Notes on a minibinder for a LysR family transcriptional regulator

One tyrosine stands out at this site, a broad aromatic ring on a helical surface made mostly of leucine and isoleucine. Lysines, a few acids and two phenylalanines break up the greasy stretch. The target is a LysR family transcriptional regulator from unclassified Marinomonas, possibly a single domain of it. Proteins of this family are bacterial DNA-binding regulators.

Target sequence: MQLDDILKLDIKLLVAFATIMEEGSVSRAAEKLGVTQPALSKSLQRLRELFKDSLFTRQAYGLTPTARASELHDLIQPILSSLSELMSSKYLGFKKPRSPL
Starting binder, 84 residues: DEEERRRREEEEEERRRRRAMYLLKKAVKNKFKLAIAIGGGPSDEVRREVQEFFRRLFSNEDLLELAERFIEEEFEEEEEEERR

In silico complex, binder last:
């Protein structure tokens, strides 16, 4: 069911997608993420199911994103950029004070 | 001297807080746009997907409360736009 599939789209899948877009190669993206190529290929297949699109086609020059993949990347990149900056900012005021002390 | 140092620290902390809130609000807004683009509209299921995304991402309860507030605001805005 499409709604159940939407609920399963997490940050790891978004990062996997963005990395494949940036590298143009599943093999290079897998190396960059520190995962095996079969594991990343599985993530790509799941992304294809969730987005209902092939996302990439194989060309003589490597992987080429579909128009849908490019649109999704434009939506995903700002999410990842904002979160990356937020998580690296060492903003202490938002830290949970519930450390068990 | 000590009072000036304290004032500068307070101003810098306020700037960090504003930047963090801006970044979180931006992330929520864009995650909503992504979820709507996949799910077809601002439904309760889309709101729940966005809520779960941030719940899995943050352990900080203050960030989660802020994210929940921004999600509510963005969901209402997207519903208004769909009616137009």
């Amino acid at each position: 069911m499409q709604l159940d599939d939407i609920l399963k789209l997490d940050i790891k899948l978004l990062v996997a997608f963005a990395t494949i877009m940036e590298e143009g190669s599943v093999s290079r993206a897998a190396e960059k993420l520190g995962v095996t190529q079969p594991a990343l290929s599985k993530s790509l297949q799941r992304l294809r199911e969730l987005f209902k699109d092939s996302l990439f086609t194989r060309q003589a020059y490597g992987l080429t994103p579909t128009a849908r993949a490019s649109e999704l990347h434009d939506l995903i990149q700002p999410i990842l950029s904002s979160l990356s900056e937020l998580m690296s900012s060492k903003y202490l005021g938002f830290k949970k004070p519930r450390s068990p002390l | 001297d000590e009072e000036e140092r304290r004032r500068r620290e307070e101003e810098e902390e306020e700037r960090r807080r504003r930047r963090a809130m801006y970044l979180l609000k931006k992330a929520v807004k864009n995650k909503f746009k992504l979820a709507i683009a996949i799910g077809g509209g601002p439904s309760d299921e889309v709101r729940r997907e966005v809520q779960e995304f941030f719940r899995r991402l943050f352990s900080n309860e203050d960030l989660l409360e802020l994210a929940e507030r921004f999600i509510e605001e963005e969901f209402e805005e997207e519903e208004e736009e769909e009616r137009r």

The tyrosine is Tyr91 of the target. In the starting design, Arg17 and Ala20 of binder helix 1 lie against it. Further along that helix, Leu23, Leu24 and Leu34 cover leucines and isoleucines, while Phe53 and Leu57 of helix 2 reach Ile11 and Leu83. Every structure and every verdict below is a prediction model's reading of the interface; nothing was measured at the bench. Each trial is compared with the parent, the best design so far.

Trial 1. L23H/L24G against this target: predicted to be strongly unfavorable. The parent stays. Both positions are on helix 1, where Leu23 touches the target's Ser82, Glu85 and Leu86, and Leu24 also meets Leu86. The model cannot place the variant reliably, so no new contacts can be read. Probably the pair gives up too much greasy surface, histidine being more polar and glycine having no side chain.

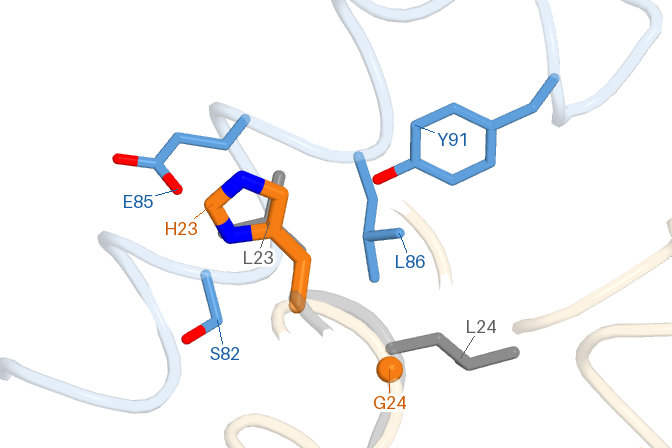
Close-up of L23H/L24G, with the old side chains gray, the new ones orange, and target residues Ser82, Glu85, Leu86 and Tyr91 blue. Here and below, any dashes link polar atoms that lie close in one sampled model; some don't hold up in repeat predictions, and the text doesn't count them.

Trial 2. Predicted binding to the target, given N60Y/L63M, drops sharply. The parent is kept. Asn60, in the loop before helix 3, and Leu63, on helix 3, both rest against the target's Phe94. The variant has no trustworthy placement. Tyrosine is much bulkier than asparagine, which may be the trouble, but the trial does not separate the two substitutions.

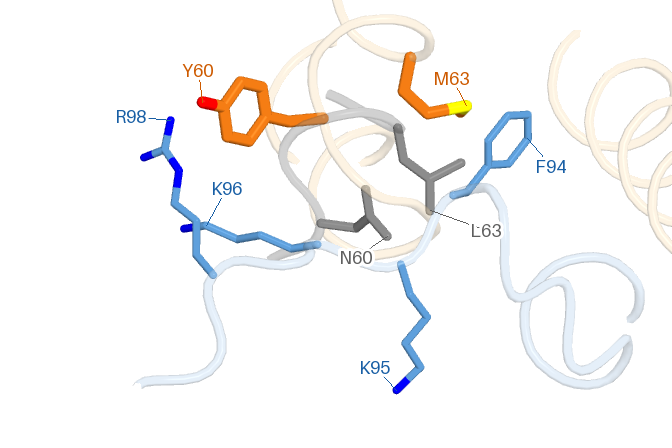
Close-up of N60Y/L63M laid onto the earlier design's pose, with target residues Phe94, Lys95, Lys96 and Arg98.

Trial 3. Annotation for A27S/N60W: probably a much worse binder. The parent is unchanged. Ala27 of helix 1 sits against the target's Leu83, and Asn60 against Phe94. Again the model settles on no dependable pose. Tryptophan is another large ring at position 60, so size is a plausible suspect there, though serine's added polarity at 27 could also contribute.

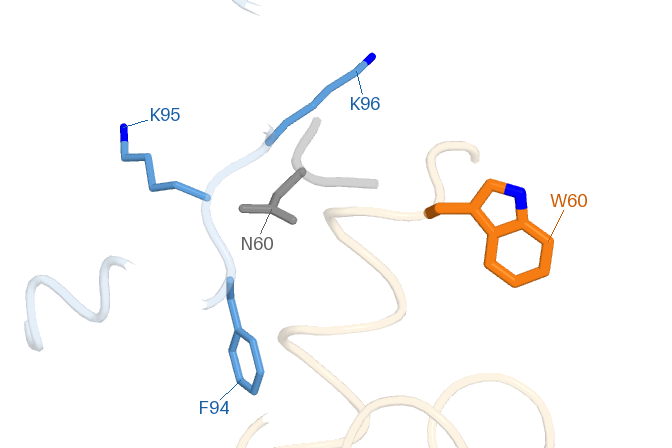
Close-up of N60W laid onto the earlier design's pose, with target residues Phe94, Lys95 and Lys96.

Trial 4. With K26R/R56Y in place, the target is predicted to be engaged about as well as by the parent, which stays. Lys26 on helix 1 only grazes the target's Ser82; Arg26 lies against Pro78. Arg56 on helix 2 is marginal near Asp10, and Tyr56 finds no lasting partner. Nearby, Asn30 gains Pro78 and Lys33 gains Leu75, while Leu34 gives up Leu75. These small shifts may simply offset one another.

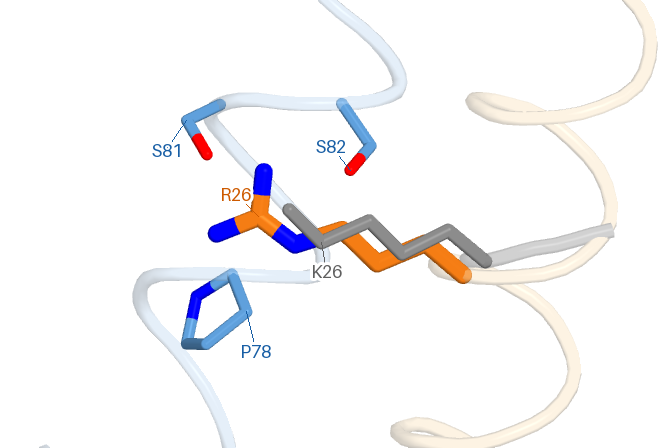
Close-up of K26R, with target residues Pro78, Ser81 and Ser82.

Trial 5. For the N30V/S59D variant, binding to the target probably deteriorates badly. The parent stands. Asn30 on helix 1 sits against the target's Ile79; Ser59, in the loop after helix 2, has no steady contact. The variant cannot be placed with confidence, so the contacts do not say which substitution does the harm.

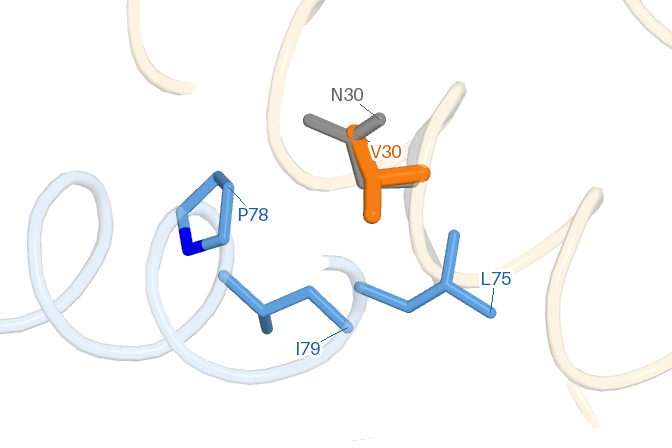
Close-up of N30V, with target residues Leu75, Pro78 and Ile79.

Trial 6. Here is what E13A/E45R does to this binder: it leaves predicted affinity about unchanged. The parent remains. Glu13 on helix 1 merely skims Tyr91, and Ala13 reaches nothing. On helix 2, Glu45 is marginal near the target's Leu7, whereas Arg45 settles against Ile6. Glu52 also meets Leu7, and the Arg56 side chain hydrogen-bonds to the Leu7 backbone. The extra contacts bring no predicted gain.

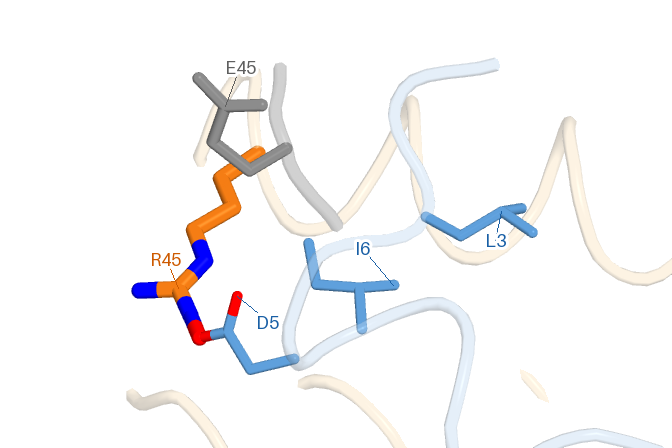
Close-up of E45R, with target residues Leu3, Asp5 and Ile6.

Trial 7. L34Q/D62N against this target: predicted to be strongly unfavorable. The parent is retained. Leu34 on helix 1 nestles among the target's Leu9, Leu14, Leu75, Ile76 and Ile79; Gln34 keeps only Ile79. Position 62 on helix 3 has no steady contact before or after. Lys31 trades Ile79 for a side-chain hydrogen bond to the Leu9 backbone. Glutamine's polar amide is probably a poor match for so greasy a pocket.

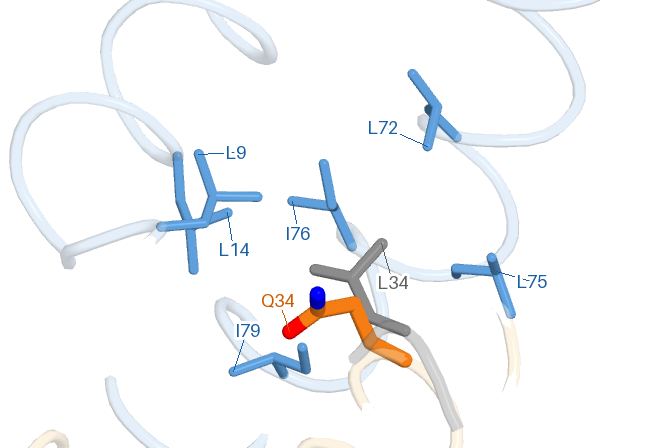
Close-up of L34Q, with target residues Leu9, Leu14, Leu72, Leu75, Ile76 and Ile79.

Trial 8. Predicted binding to the target, given R56D/L57V, stays about level. The parent is not replaced. Both positions are on helix 2. Asp56 forms a salt bridge with the target's Lys8, where Arg56 had only a marginal contact with Asp10. Val57 keeps Leu57's neighbors, Ile11 and Leu83, and adds Met87. Valine is smaller but still greasy, which may be why the swap is tolerated.

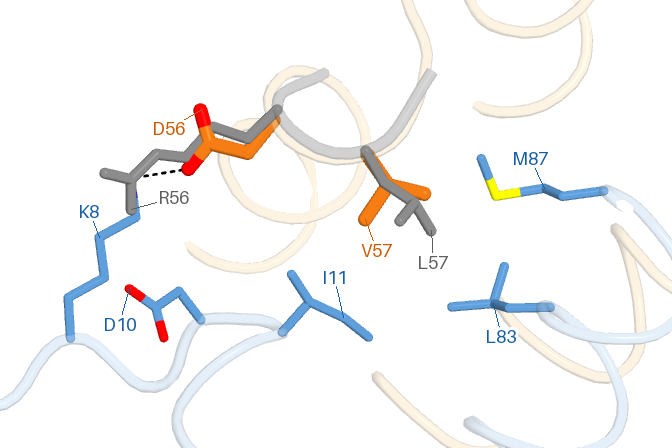
Close-up of R56D/L57V, with target residues Lys8, Asp10, Ile11, Leu83 and Met87.

Trial 9. Annotation for A27N/L34P: probably a much worse binder. The parent stays. Both substitutions fall on helix 1, at Leu83's neighbor Ala27 and at Leu34, which fills the leucine and isoleucine pocket. No reliable pose emerges. Proline fits poorly inside a helix, a likely problem at 34, but asparagine's polarity at 27 may add to it.

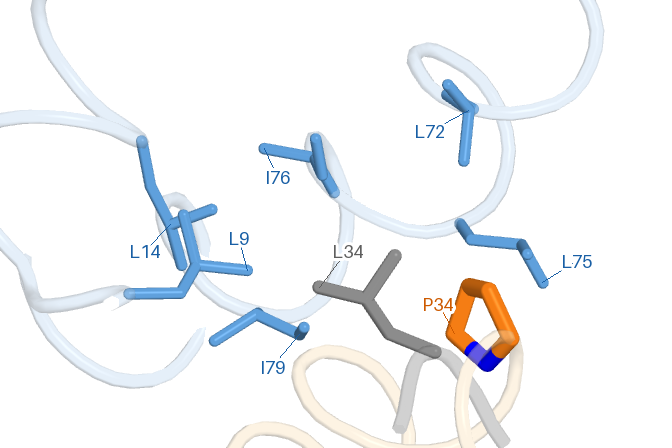
Close-up of L34P laid onto the earlier design's pose, with target residues Leu9, Leu14, Leu72, Leu75, Ile76 and Ile79.

Trial 10. With L23I/F58E in place, the target is predicted to be engaged far worse than by the parent, which is kept. Leu23 covers the target's Ser82, Glu85 and Leu86; Phe58, in the loop after helix 2, covers Leu86 and Met87. The model loses its grip on the binding mode. A charged glutamate facing greasy residues is a reasonable suspect, but isoleucine at 23 is not cleared.

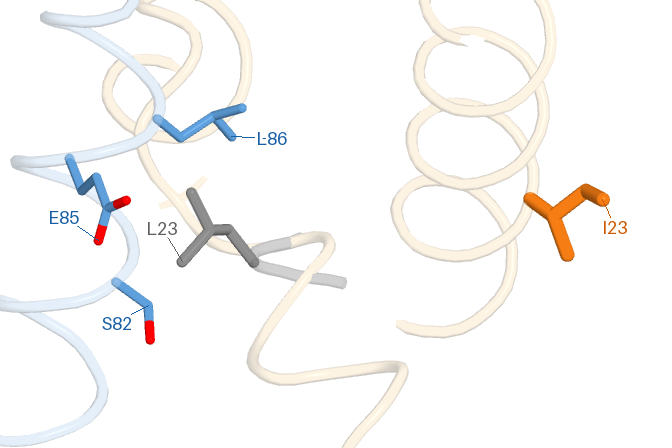
Close-up of L23I laid onto the earlier design's pose, with target residues Ser82, Glu85 and Leu86.

Trial 11. For the K33R/F53D variant, binding to the target probably deteriorates badly. The parent holds. Phe53 on helix 2 fills a space lined by the target's Asp10, Ile11, Leu14 and Leu83. Asp53 keeps Asp10 and Ile11, with a side-chain hydrogen bond to the Ile11 backbone, but loses both leucines. Arg17 also leaves Tyr91, and position 33 on helix 1 goes from a faint touch on Leu75 to none. Most likely, a negative charge suits neither the greasy residues nor nearby Asp10.

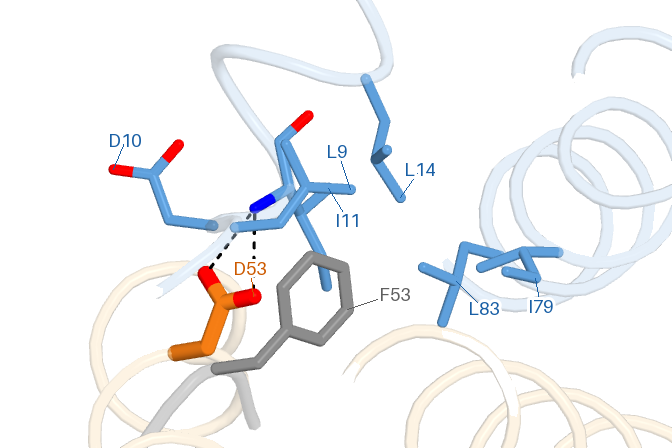
Close-up of F53D, with target residues Leu9, Asp10, Ile11, Leu14, Ile79 and Leu83.

Trial 12. Here is what E13D/L34M does to this binder: it lowers predicted affinity by a wide margin. The parent stays. Met34 keeps the target's Leu14, Leu75, Ile76 and Ile79 and loses Leu9. Asp13 gives up only Glu13's faint touch on Tyr91. Methionine is greasy too, so the contacts hardly explain so large a fall.

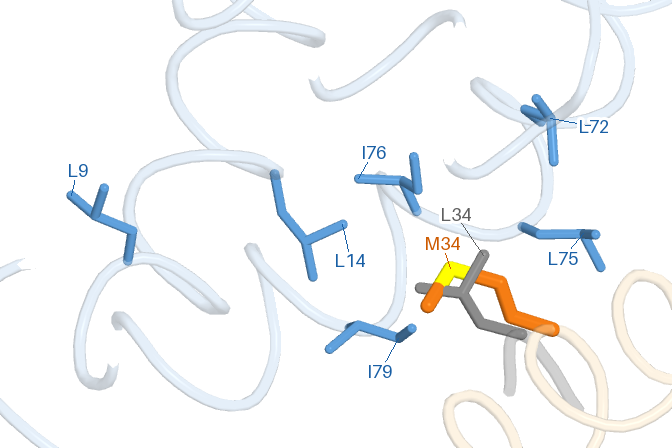
Close-up of L34M, with target residues Leu9, Leu14, Leu72, Leu75, Ile76 and Ile79.

Trial 13. K26R/L63I against this target: predicted to have no clear effect. The parent remains. Arg26 again lies against the target's Pro78, joined by Asn30. On helix 3, Ile63 moves from Phe94 to Leu92. One greasy contact replaces another, which may be why little changes.

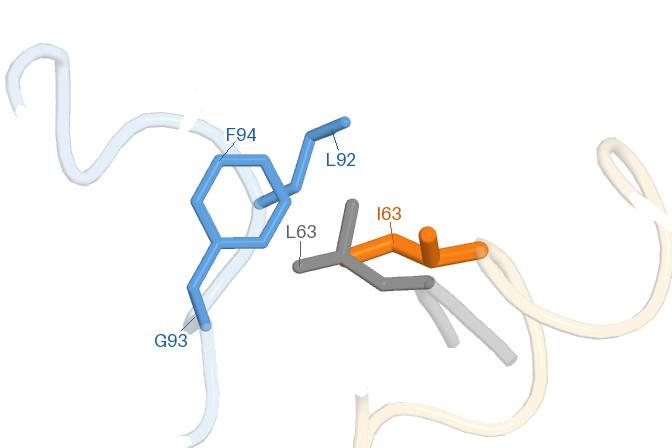
Close-up of L63I, with target residues Leu92, Gly93 and Phe94.

Trial 14. Predicted binding to the target, given E13D/N30L, drops. The parent is kept. Leu30 holds on to the target's Ile79 and adds Pro78, while Asp13 loses the slight touch on Tyr91. On contacts alone this looks no poorer, so they do not explain the result.

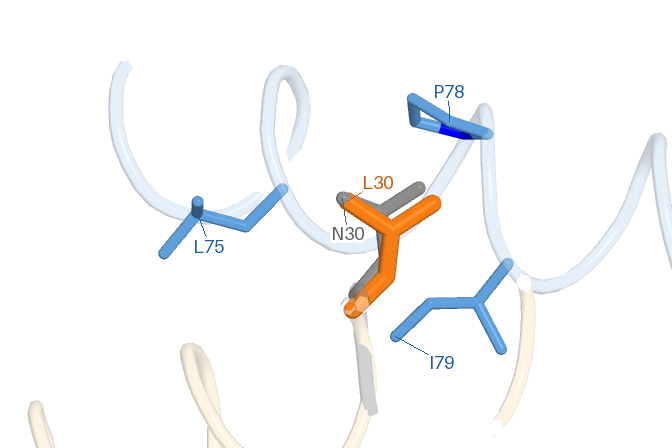
Close-up of N30L, with target residues Leu75, Pro78 and Ile79.

Trial 15. Annotation for R17Q/L63M: probably a better binder. This variant becomes the parent. Arg17 on helix 1 lay against Tyr91; Gln17 instead meets the target's Phe94 and Pro97, and its side chain hydrogen-bonds to the Lys95 backbone. Met63 keeps Phe94 and adds Leu86. Leu23 gains Tyr91, Asp62 gains Lys95, and the Arg56 side chain hydrogen-bonds to the Leu7 backbone. Neutral glutamine may suit the ground near Lys95 better than positive arginine, but the two substitutions are not separated.

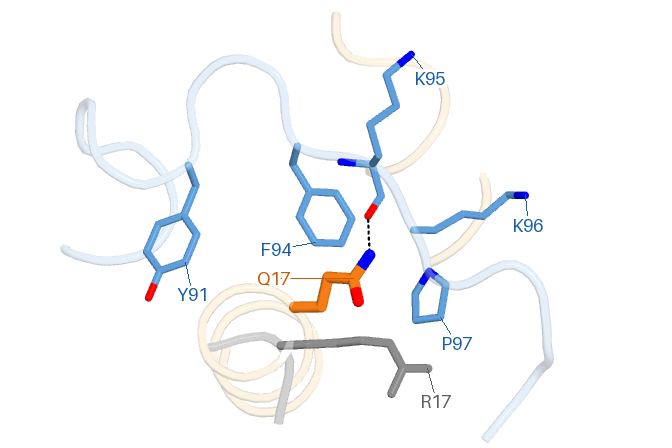
Close-up of R17Q, with target residues Tyr91, Phe94, Lys95, Lys96 and Pro97.

Trial 16. With K26R/A37I in place, the target is predicted to be engaged better than by the parent, so this variant takes over. Arg26 now lies against Pro78 and hydrogen-bonds to the target's Ser81 and Ser82. Ala37, near the end of helix 1, gave a backbone hydrogen bond to Arg68; Ile37 loses that and rests against Phe51. Asn30 and Lys33 gain Leu75, while Leu23 leaves Tyr91, Ala27 leaves Leu83 and Lys31 leaves Ile79. Isoleucine's larger greasy side chain probably helps at Phe51, though arginine may share the credit.

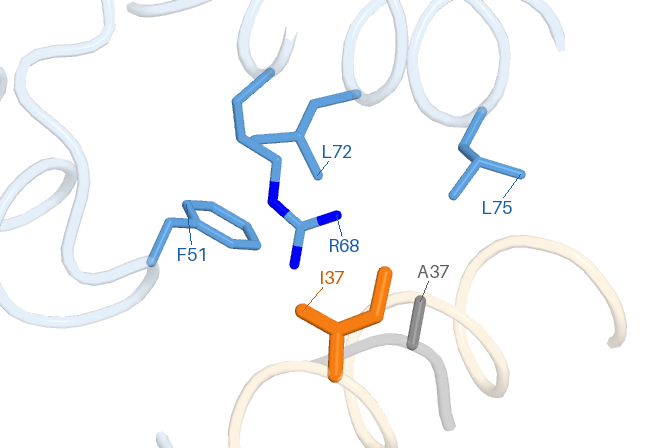
Close-up of A37I, with target residues Phe51, Arg68, Leu72 and Leu75.

Trial 17. For the A27V/R56K variant, binding to the target probably persists about unchanged. The parent stays. Val27 firms up faint contacts with the target's Ile79 and Leu83. Lys56, like Arg56, leaves a positive charge near Lys8. Lys31 gains a side-chain hydrogen bond to the Leu9 backbone, but Arg26 loses Ser81 and Phe53 loses Leu83. Gains and losses plausibly cancel.

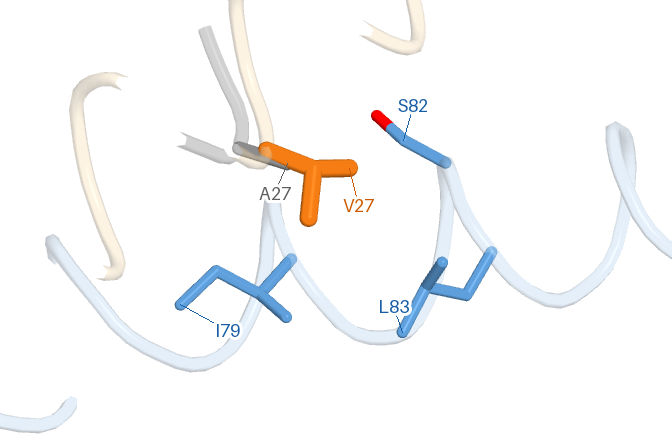
Close-up of A27V, with target residues Ile79, Ser82 and Leu83.

Trial 18. Here is what E49Y/F53L does to this binder: it lowers predicted affinity by a wide margin. The parent is kept. Glu49 on helix 2 touches the target's Leu7 and Lys8, and its side chain hydrogen-bonds to the Leu9 backbone. Tyr49 keeps that bond and Leu7 but swaps Lys8 for Ile6. Leu53 retains only Ile11 of Phe53's neighbors, and Ile38 loses Leu7 and Leu50. Leucine is probably too small to fill the phenylalanine's place, though the change at 49 may contribute.

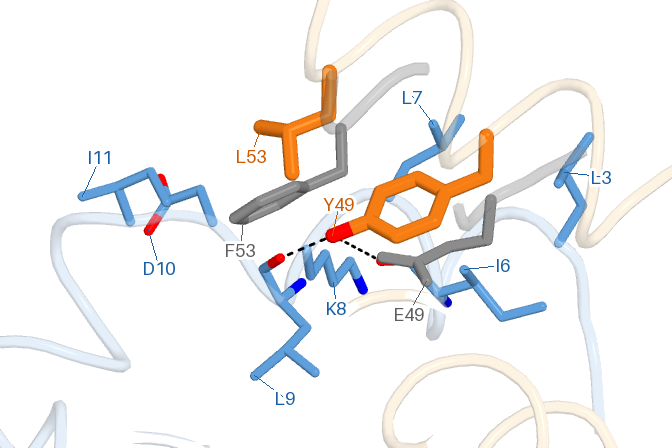
Close-up of E49Y/F53L, with target residues Leu3, Ile6, Leu7, Lys8, Leu9, Asp10 and Ile11.

Trial 19. E13T/L23I against this target: predicted to be strongly unfavorable. The parent stands. Position 13 has no steady contact either way, and Ile23 touches the same Ser82, Glu85 and Leu86 as Leu23. What disappears is Arg26's hold on Pro78, Ser81 and Ser82. That loss accompanies the fall, but the contacts do not show why the substitutions cause it.

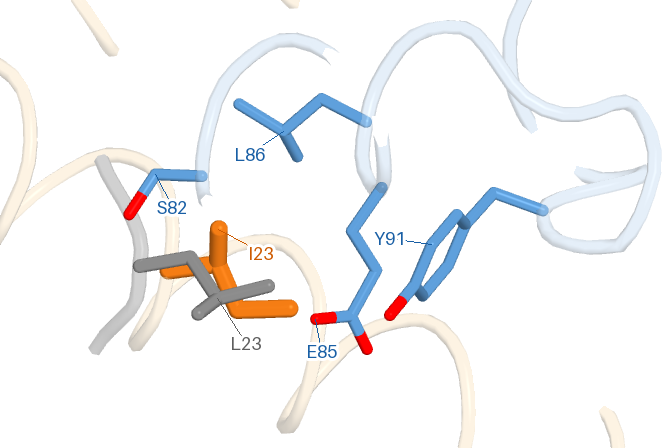
Close-up of L23I, with target residues Ser82, Glu85, Leu86 and Tyr91.

The best design is therefore the one from trial 16, carrying R17Q, K26R, A37I and L63M. It is predicted to bind far better than the start, with a confidently modelled interface.

Final binder: DEEERRRREEEEEERRQRRAMYLLKRAVKNKFKLAIIIGGGPSDEVRREVQEFFRRLFSNEDMLELAERFIEEEFEEEEEEERR

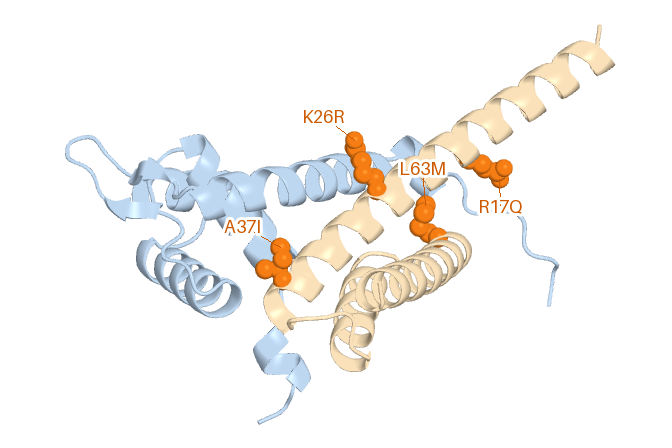
The whole final complex, with the target pale blue, the binder pale orange, and side chains that differ from the start shown as orange spheres.

What does this target want from a binder? The predictions favor a greasy core with polar contacts around it. Leucine is favored at 34, where glutamine, proline and methionine all came with large predicted losses, and phenylalanine at 53, where aspartate and leucine did. Leucine is also favored at 23: even isoleucine accompanied steep falls twice, each time with a partner substitution. Position 57 appears to accept valine, and position 63 takes several greasy side chains.

Near Ser81 and Ser82, arginine at 26 is at worst neutral in prediction, and it belongs to the best design alongside isoleucine at 37, which faces Phe51. Glutamine at 17 looks suitable near Lys95, though it was tried only with methionine at 63. Asparagine seems worth keeping at 30, since valine and leucine both came with predicted losses, and at 60, where large rings did. Position 56 tolerates varied side chains, so a new salt bridge there promises little. Above all, the predictions advise against putting charge or strong polarity into the greasy core, and against trusting a contact list alone, since some variants that kept their contacts were still predicted to be worse.